# Side-chain substitutions in a minibinder for a bacterial protein tyrosine phosphatase

Target, a bacterial protein tyrosine phosphatase or one domain of it: MQRTFFFELLKLGKIPVIVHPERNTFFAKDPNRLLPYLEMGCLTQLTAPSYLGRFGKEIQKTAKKMVKYNLVQMIASDAHGVERRSFCLKECYEQIAKDFNNEKVEQMKQVAKDLINGEQIHYPTYQAIKKKKFGLF

Starting binder, 78 residues: QSELAALARSAGGRPPTPSEVAELRRARESLVDDAEDIGVEDVDEERLRRSASFFVVPMDDDDDDDDDDDVVLVYVVN

Backbone model:
Amino acid sequence: MQRTFFFELLKLGKIPVIVHPERNTFFAKDPNRLLPYLEMGCLTQLTAPSYLGRFGKEIQKTAKKMVKYNLVQMIASDAHGVERRSFCLKECYEQIAKDFNNEKVEQMKQVAKDLINGEQIHYPTYQAIKKKKFGLF
Amino acid sequence: QSELAALARSAGGRPPTPSEVAELRRARESLVDDAEDIGVEDVDEERLRRSASFFVVPMDDDDDDDDDDDVVLVYVVN
């Protein structure tokens, strides 16, 4: 039912942006729940303070995992209005480059640019988070 | 526009509360505010603000374990 809503928006040429999934219990419990929405063309937007640990370690761990697997495609400086400074954004990009690489940062910037300019989105290749298999071995 | 509202209701959505609207507005405005830092030269802020719609969508379609008044905050860009 919810997928139908998002799909109908996309058919109308509208791009749904899911906001701070790292702070949403449904997605934080299992970030792979984002995959169907990404597959249909939705975007997800991380809040930079989450990645920097300003909302606590649990949210930070979730944010880092979502960035690692490209389950979030953009970051924004202040989704909750704590501070509206670009310093937070710059610090977050620098930390992501350090944690991963500069290419990931440029891909996230490119998605934001495409959305702002109304252009076709260049989606980074996202991946399912592999779950550990507790088998007989 | 009214078609979108009807579609949201059929998917189990609801209109956002004032607090949720403020949260969604901040999220979208962050995208605009951040444009300079990511190298966008020519932002049509009015298009982005004018085109945005805000939705709240529950994500508990098949899951009745009660801690899932989890709603997804969504803004839409044309």

The site centers on the target strand from I15 to V19, which pairs with the binder's second strand. On one side, the binder's first helix and first strand meet the target helix bearing F5. On the other, its second helix runs from target H20 and H80 toward A112, K113 and I116.

All structures and effects here come from a prediction model, and real binding may differ. Each mutant is built on the baseline, the best design so far, and compared with it.

## 1. Positions 24 and 31

Substituting L to R at position 24 and L to F at position 31 is predicted to impair binding severely. In the baseline's second helix, L24 grazes target V19, and L31 rests against target L115 and I116. The mutant cannot be placed reliably on the target. A charge beside valine or a ring too bulky for the space could be responsible, but the pair cannot be separated.

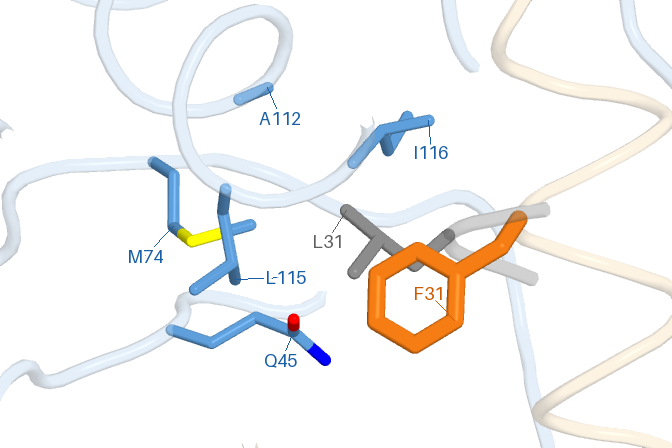
L to F at position 31, with the old side chain gray, the new one orange, and target Q45, M74, A112, L115 and I116 blue. The close-ups each come from a single predicted structure, whose polar contacts are dashed; the text counts only contacts that most of the models share.

## 2. Position 30

S to P at position 30 is predicted to impair binding. The serine touches target A76 and hydrogen-bonds to the backbone of target D78, whereas proline lies against target R85. Binder D34 also loses its hydrogen bonds to target S77. Proline lacks a backbone NH and probably distorts the second helix.

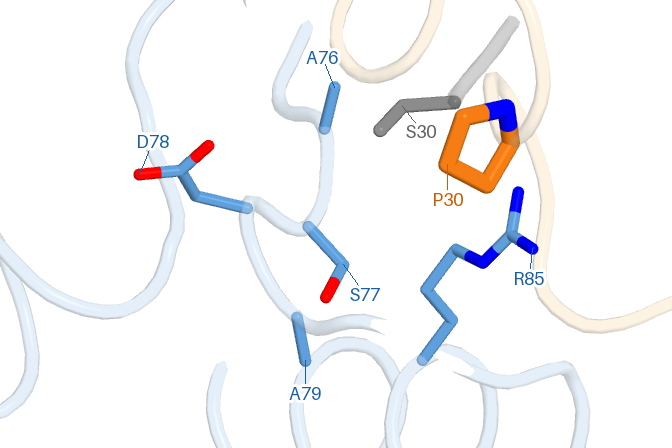
S to P at position 30, with target A76, S77, D78, A79 and R85.

## 3. Position 75

Predicted binding is impaired by Y to K at position 75, in the second strand. Lysine keeps the tyrosine's backbone pairing and side-chain contact with target V17, and its hydrogen bond to target Q45. It loses target V19, however, and binder A27 disengages from V19 and Q45. A broad ring seems to fill this space better than a flexible, charged chain.

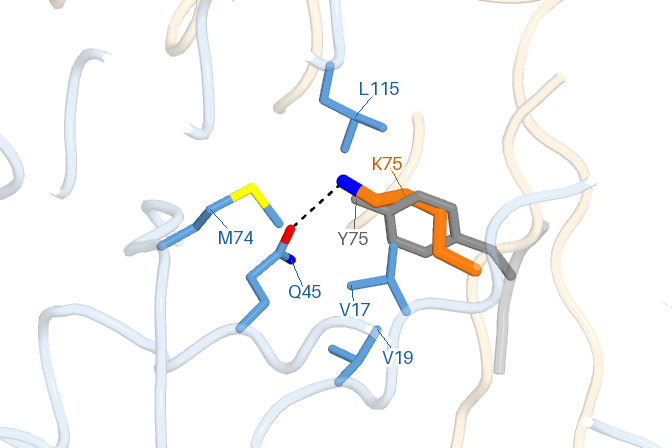
Y to K at position 75, with target V17, V19, Q45, M74 and L115.

## 4. Positions 37 and 70

D to S at position 37, with D to N at position 70, is predicted to leave binding about the same. Binder residue 37 gives up a hydrogen bond to target S86 and only brushes target L89. Loop residue 70 releases target T25 and F26. These contacts appear dispensable, so the baseline stays.

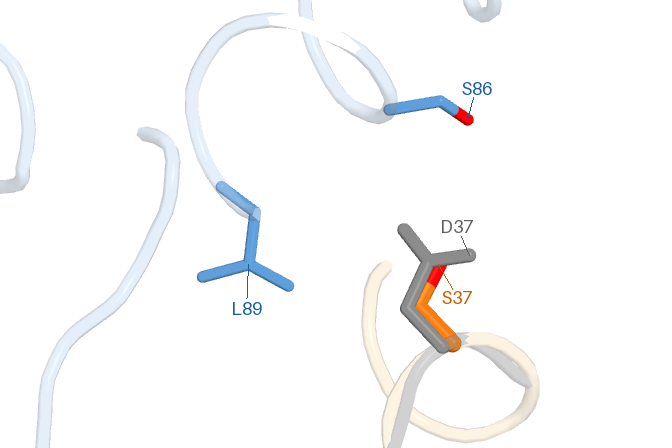
D to S at position 37, with target S86 and L89.

## 5. Positions 23 and 58

Little change in binding is expected from E to N at position 23 and P to H at position 58. The shorter asparagine keeps a hydrogen bond to target H20 but loses target H80. Histidine preserves the proline's bond to target Q2, which uses the binder's backbone and so need not depend on the side chain.

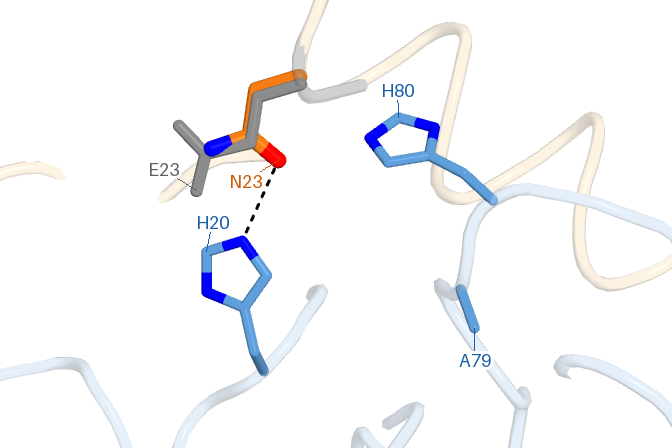
E to N at position 23, with target H20, A79 and H80.

## 6. Position 30

S to F at position 30 has no appreciable effect on predicted binding. The ring lies against target S77 and D78, replacing the serine's contact with target A76 and hydrogen bond to D78. Since that bond is expendable here, the cost of proline more likely arises from backbone geometry.

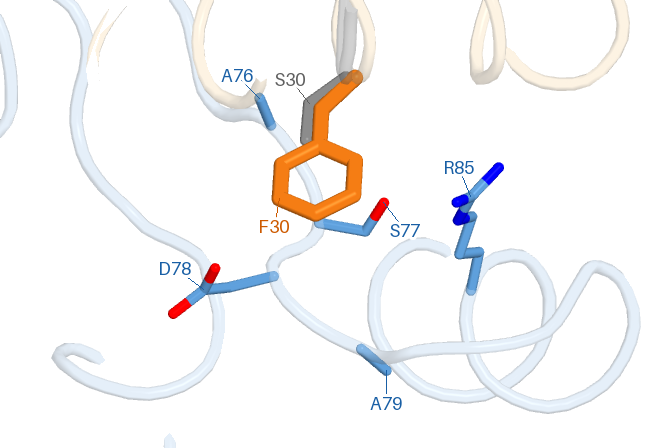
S to F at position 30, with target A76, S77, D78, A79 and R85.

## 7. Position 61

With D to A at position 61, modelled binding stays much the same. This residue sits in the binder's aspartate-rich loop, and neither side chain holds a lasting contact with the target.

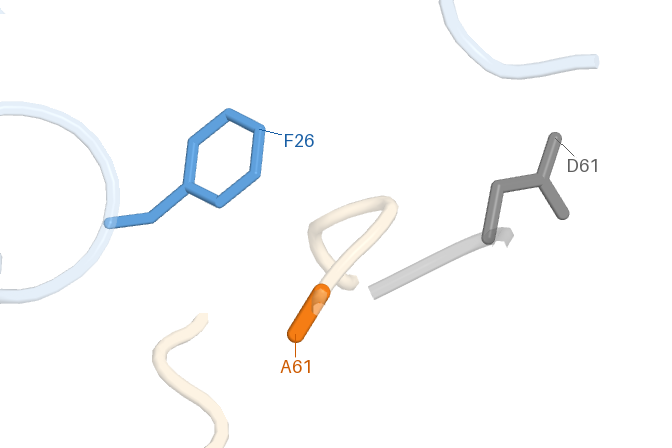
D to A at position 61 near target F26, with the old binder superimposed on the new pose.

## 8. Position 55

F to Y at position 55, in the first strand, is predicted to be neutral. Both rings rest against target F5. The added hydroxyl leaves that aromatic contact intact and finds no target partner of its own.

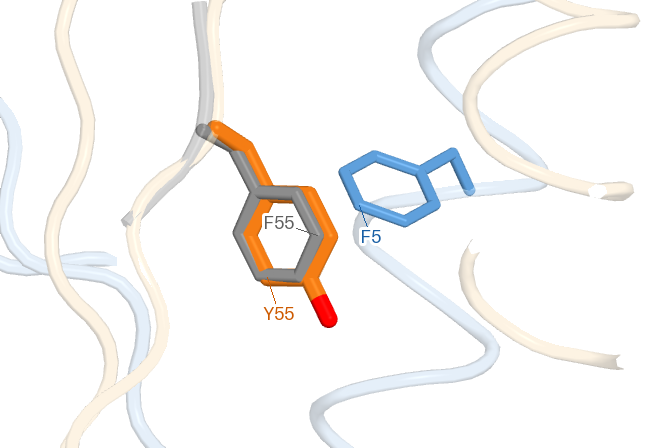
F to Y at position 55, with target F5.

## 9. Position 65

D to H at position 65 barely alters predicted binding. Neither residue engages the target from this part of the acidic loop. A salt bridge appears between binder D60 and target R3, while binder M59 loses target Q2 and F6, with no net benefit.

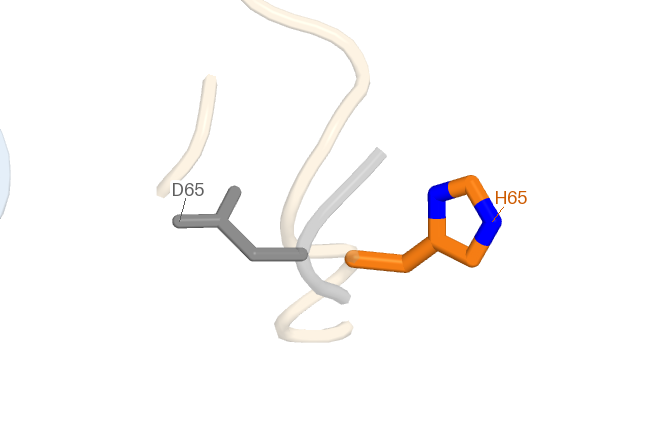
D to H at position 65, with the old binder superimposed on the new pose and no target residue close enough to draw.

## 10. Position 75

Y to E at position 75 is predicted to impair binding greatly. The binder shifts, and residue 75 loses target V17, V19 and Q45, including the backbone pairing. Like lysine, glutamate puts a charge in place of a ring. Its shorter nonpolar stem may suit the two valines even less.

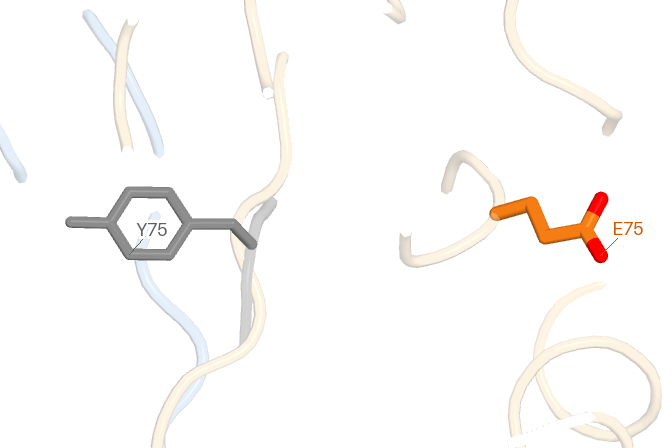
Y to E at position 75, with the old binder superimposed on the new pose and no target residue close enough to draw.

## 11. Positions 4 and 73

Together, L to Y at position 4 and L to W at position 73 are predicted to impair binding. Binder Y4 retains target L9 and K14, adding contact with target L12 and a hydrogen bond to K14. Binder W73 keeps its backbone pairing with target V19 and reaches target H20. These gains do not explain the result, and neither substitution can be singled out.

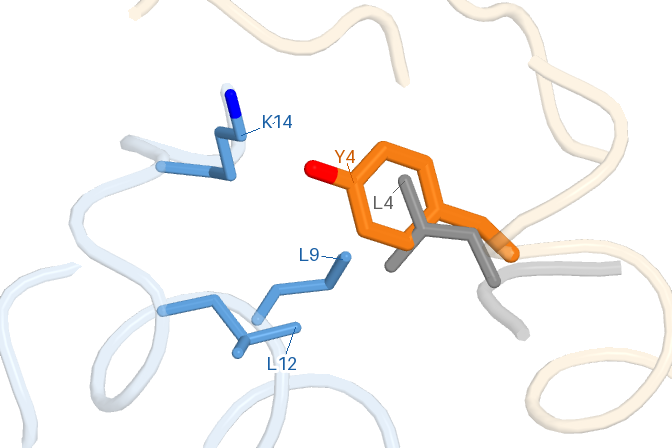
L to Y at position 4, with target L9, L12 and K14.

## 12. Position 4

Binding is expected to hold steady with L to D at position 4. Aspartate exchanges the leucine's packing against target L9 and K14 for a salt bridge to K14. This spot on the first helix apparently accepts either nonpolar contact or a complementary charge.

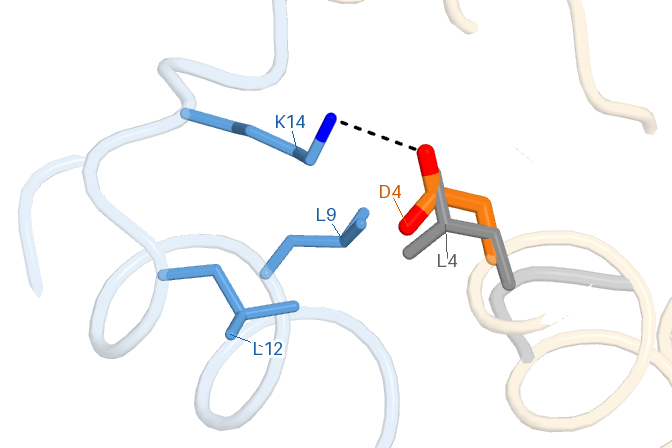
L to D at position 4, with target L9, L12 and K14.

## 13. Position 35

A to L at position 35 is predicted to improve binding. Alanine scarcely reaches target I116, whereas leucine extends from the second helix to target K109, A112 and K113. It probably fills spare room against the alanine and the nonpolar stems of the lysines. Binder I38 cedes A112 and K113, while binder L31 gains A112 and binder V32 gains I116. This mutant becomes the baseline.

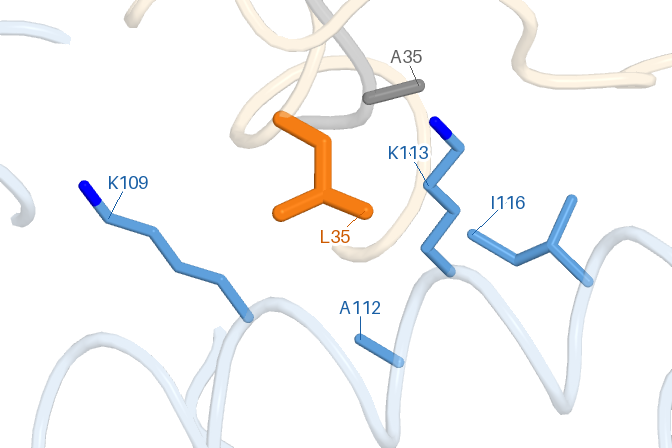
A to L at position 35, with target K109, A112, K113 and I116.

## 14. Positions 4 and 34

Combining L to I at position 4 with D to E at position 34 impairs predicted binding. Isoleucine keeps target L9 and K14. Glutamate keeps the hydrogen bonds to target S77 but loses the salt bridge that the baseline now makes with target R85. Binder L35 also loses target K109 and K113. The longer acid may displace the helix, although its effect is not isolated.

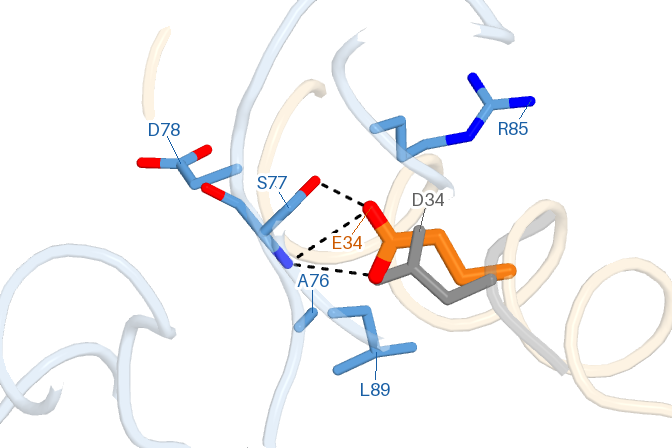
D to E at position 34, with target A76, S77, D78, R85 and L89.

## 15. Positions 11 and 20

The model predicts improved binding for A to N at position 11 with E to Q at position 20. Asparagine, in the first helix, keeps the alanine's contact with target F5 and adds target T4. Binder residue 20 loses a negative charge but has no persistent target contact in either form. The wider coverage may help, though neither substitution is tested alone. Both join L35 in the baseline.

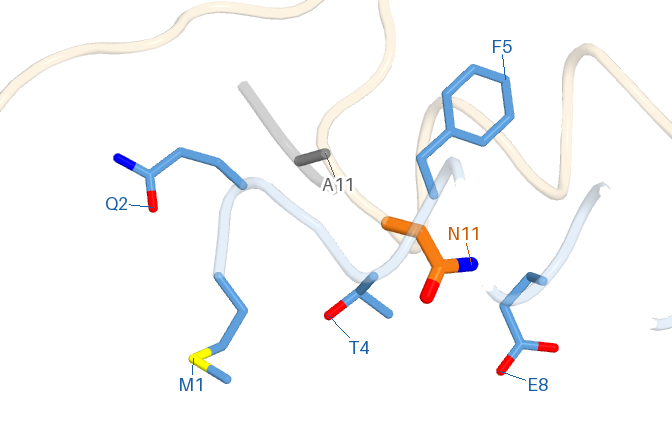
A to N at position 11, with target M1, Q2, T4, F5 and E8.

## 16. Position 63

D to G at position 63 makes little difference to predicted binding. Neither residue maintains contact with the target, consistent with the tolerance at nearby binder positions 61 and 65.

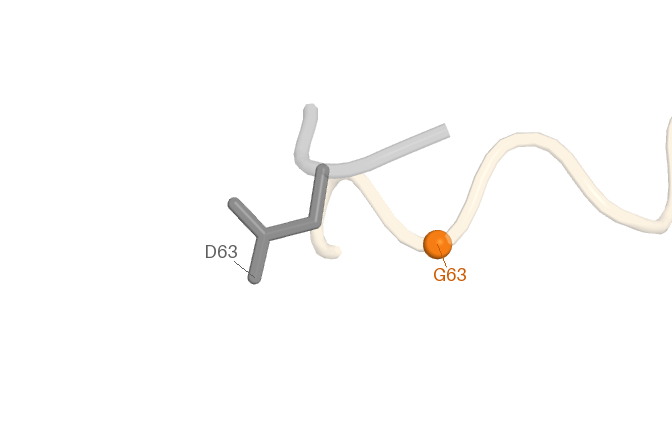
D to G at position 63, with the old binder superimposed on the new pose and no target residue close enough to draw.

## 17. Position 73

L to Y at position 73 leaves computed binding essentially unchanged. Backbone pairing with target V19 persists, and the ring reaches target H20, as tryptophan does. An added contact need not bring a benefit.

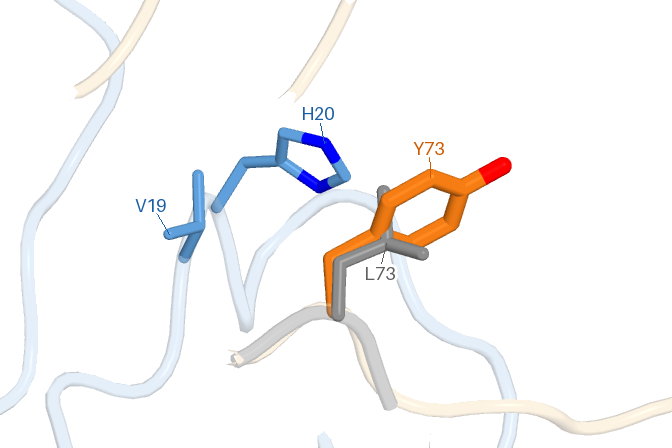
L to Y at position 73, with target V19 and H20.

## 18. Position 7

L to T at position 7 is expected neither to improve nor to impair binding. The smaller threonine keeps target E8 and L9 and trades target F5 for L12. Binder L4 also regains target L9, which may help compensate.

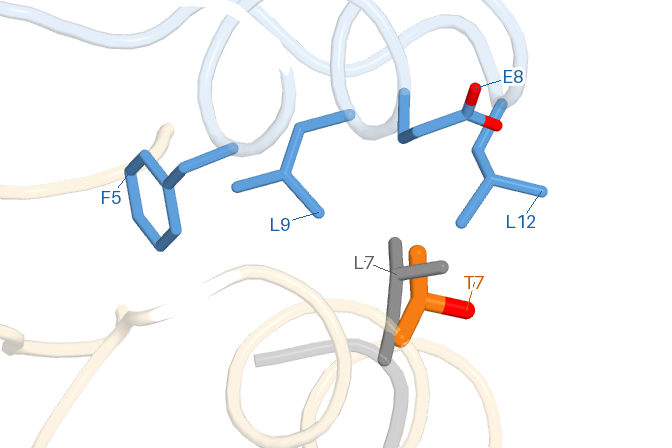
L to T at position 7, with target F5, E8, L9 and L12.

## 19. Positions 10 and 73

S to R at position 10, paired with L to Y at position 73, gives predicted binding comparable to the baseline. Neither serine nor arginine settles against the target, and tyrosine again adds target H20 while preserving the strand pairing. Neither substitution is kept.

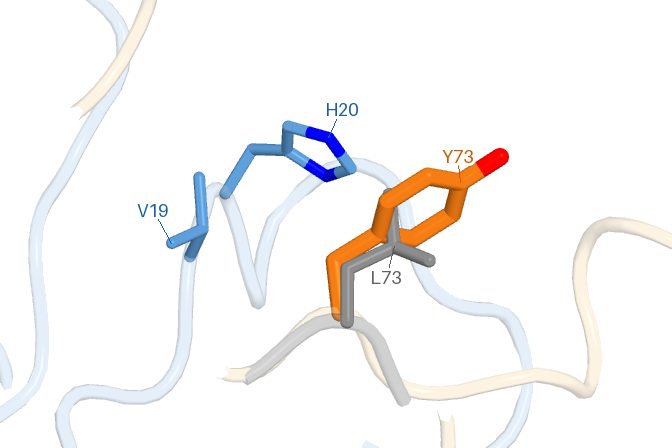
L to Y at position 73, with target V19 and H20.

## The best design and what the target favors

Mutant 15 is the best overall, carrying A to L at position 35, A to N at position 11 and E to Q at position 20. Its interface is confidently modelled, and it is predicted to bind better than the starting design.

Final sequence: QSELAALARSNGGRPPTPSQVAELRRARESLVDDLEDIGVEDVDEERLRRSASFFVVPMDDDDDDDDDDDVVLVYVVN

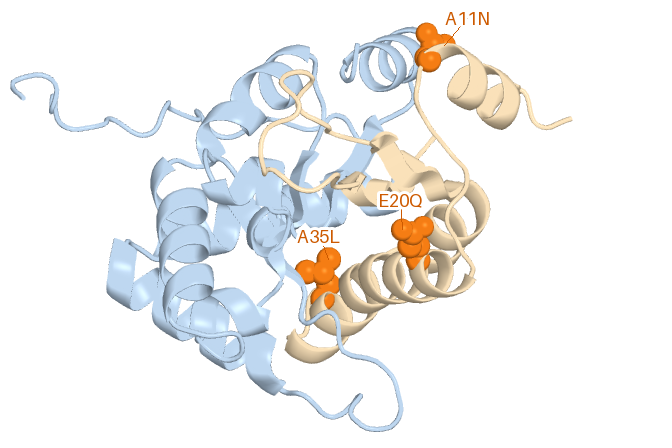
The final complex, with the target pale blue, the binder pale orange and side chains that differ from the start as orange spheres.

The predictions favor a binder strand whose residues 73, 75 and 77 pair with target V19, V17 and I15. At position 75, they favor tyrosine, which covers the valines and hydrogen-bonds to target Q45.

Along the second helix, they favor aliphatic side chains at binder positions 31, 35 and 38, facing the target surface around K109, A112 and I116. Leucine in place of alanine at 35 is the one isolated gain. Binder D34 supplies hydrogen bonds to target S77. Target F5 is covered by binder L7, A8, F55, V57 and N11, the last favored together with Q20. Binder loop positions 61, 63 and 65 tolerate the substitutions tried but gain nothing from them.

The predictions argue against K or E at binder position 75 and proline at 30. They also disfavor the binder pairs R24 with F31, Y4 with W73, and I4 with E34, although the responsible member of each remains uncertain.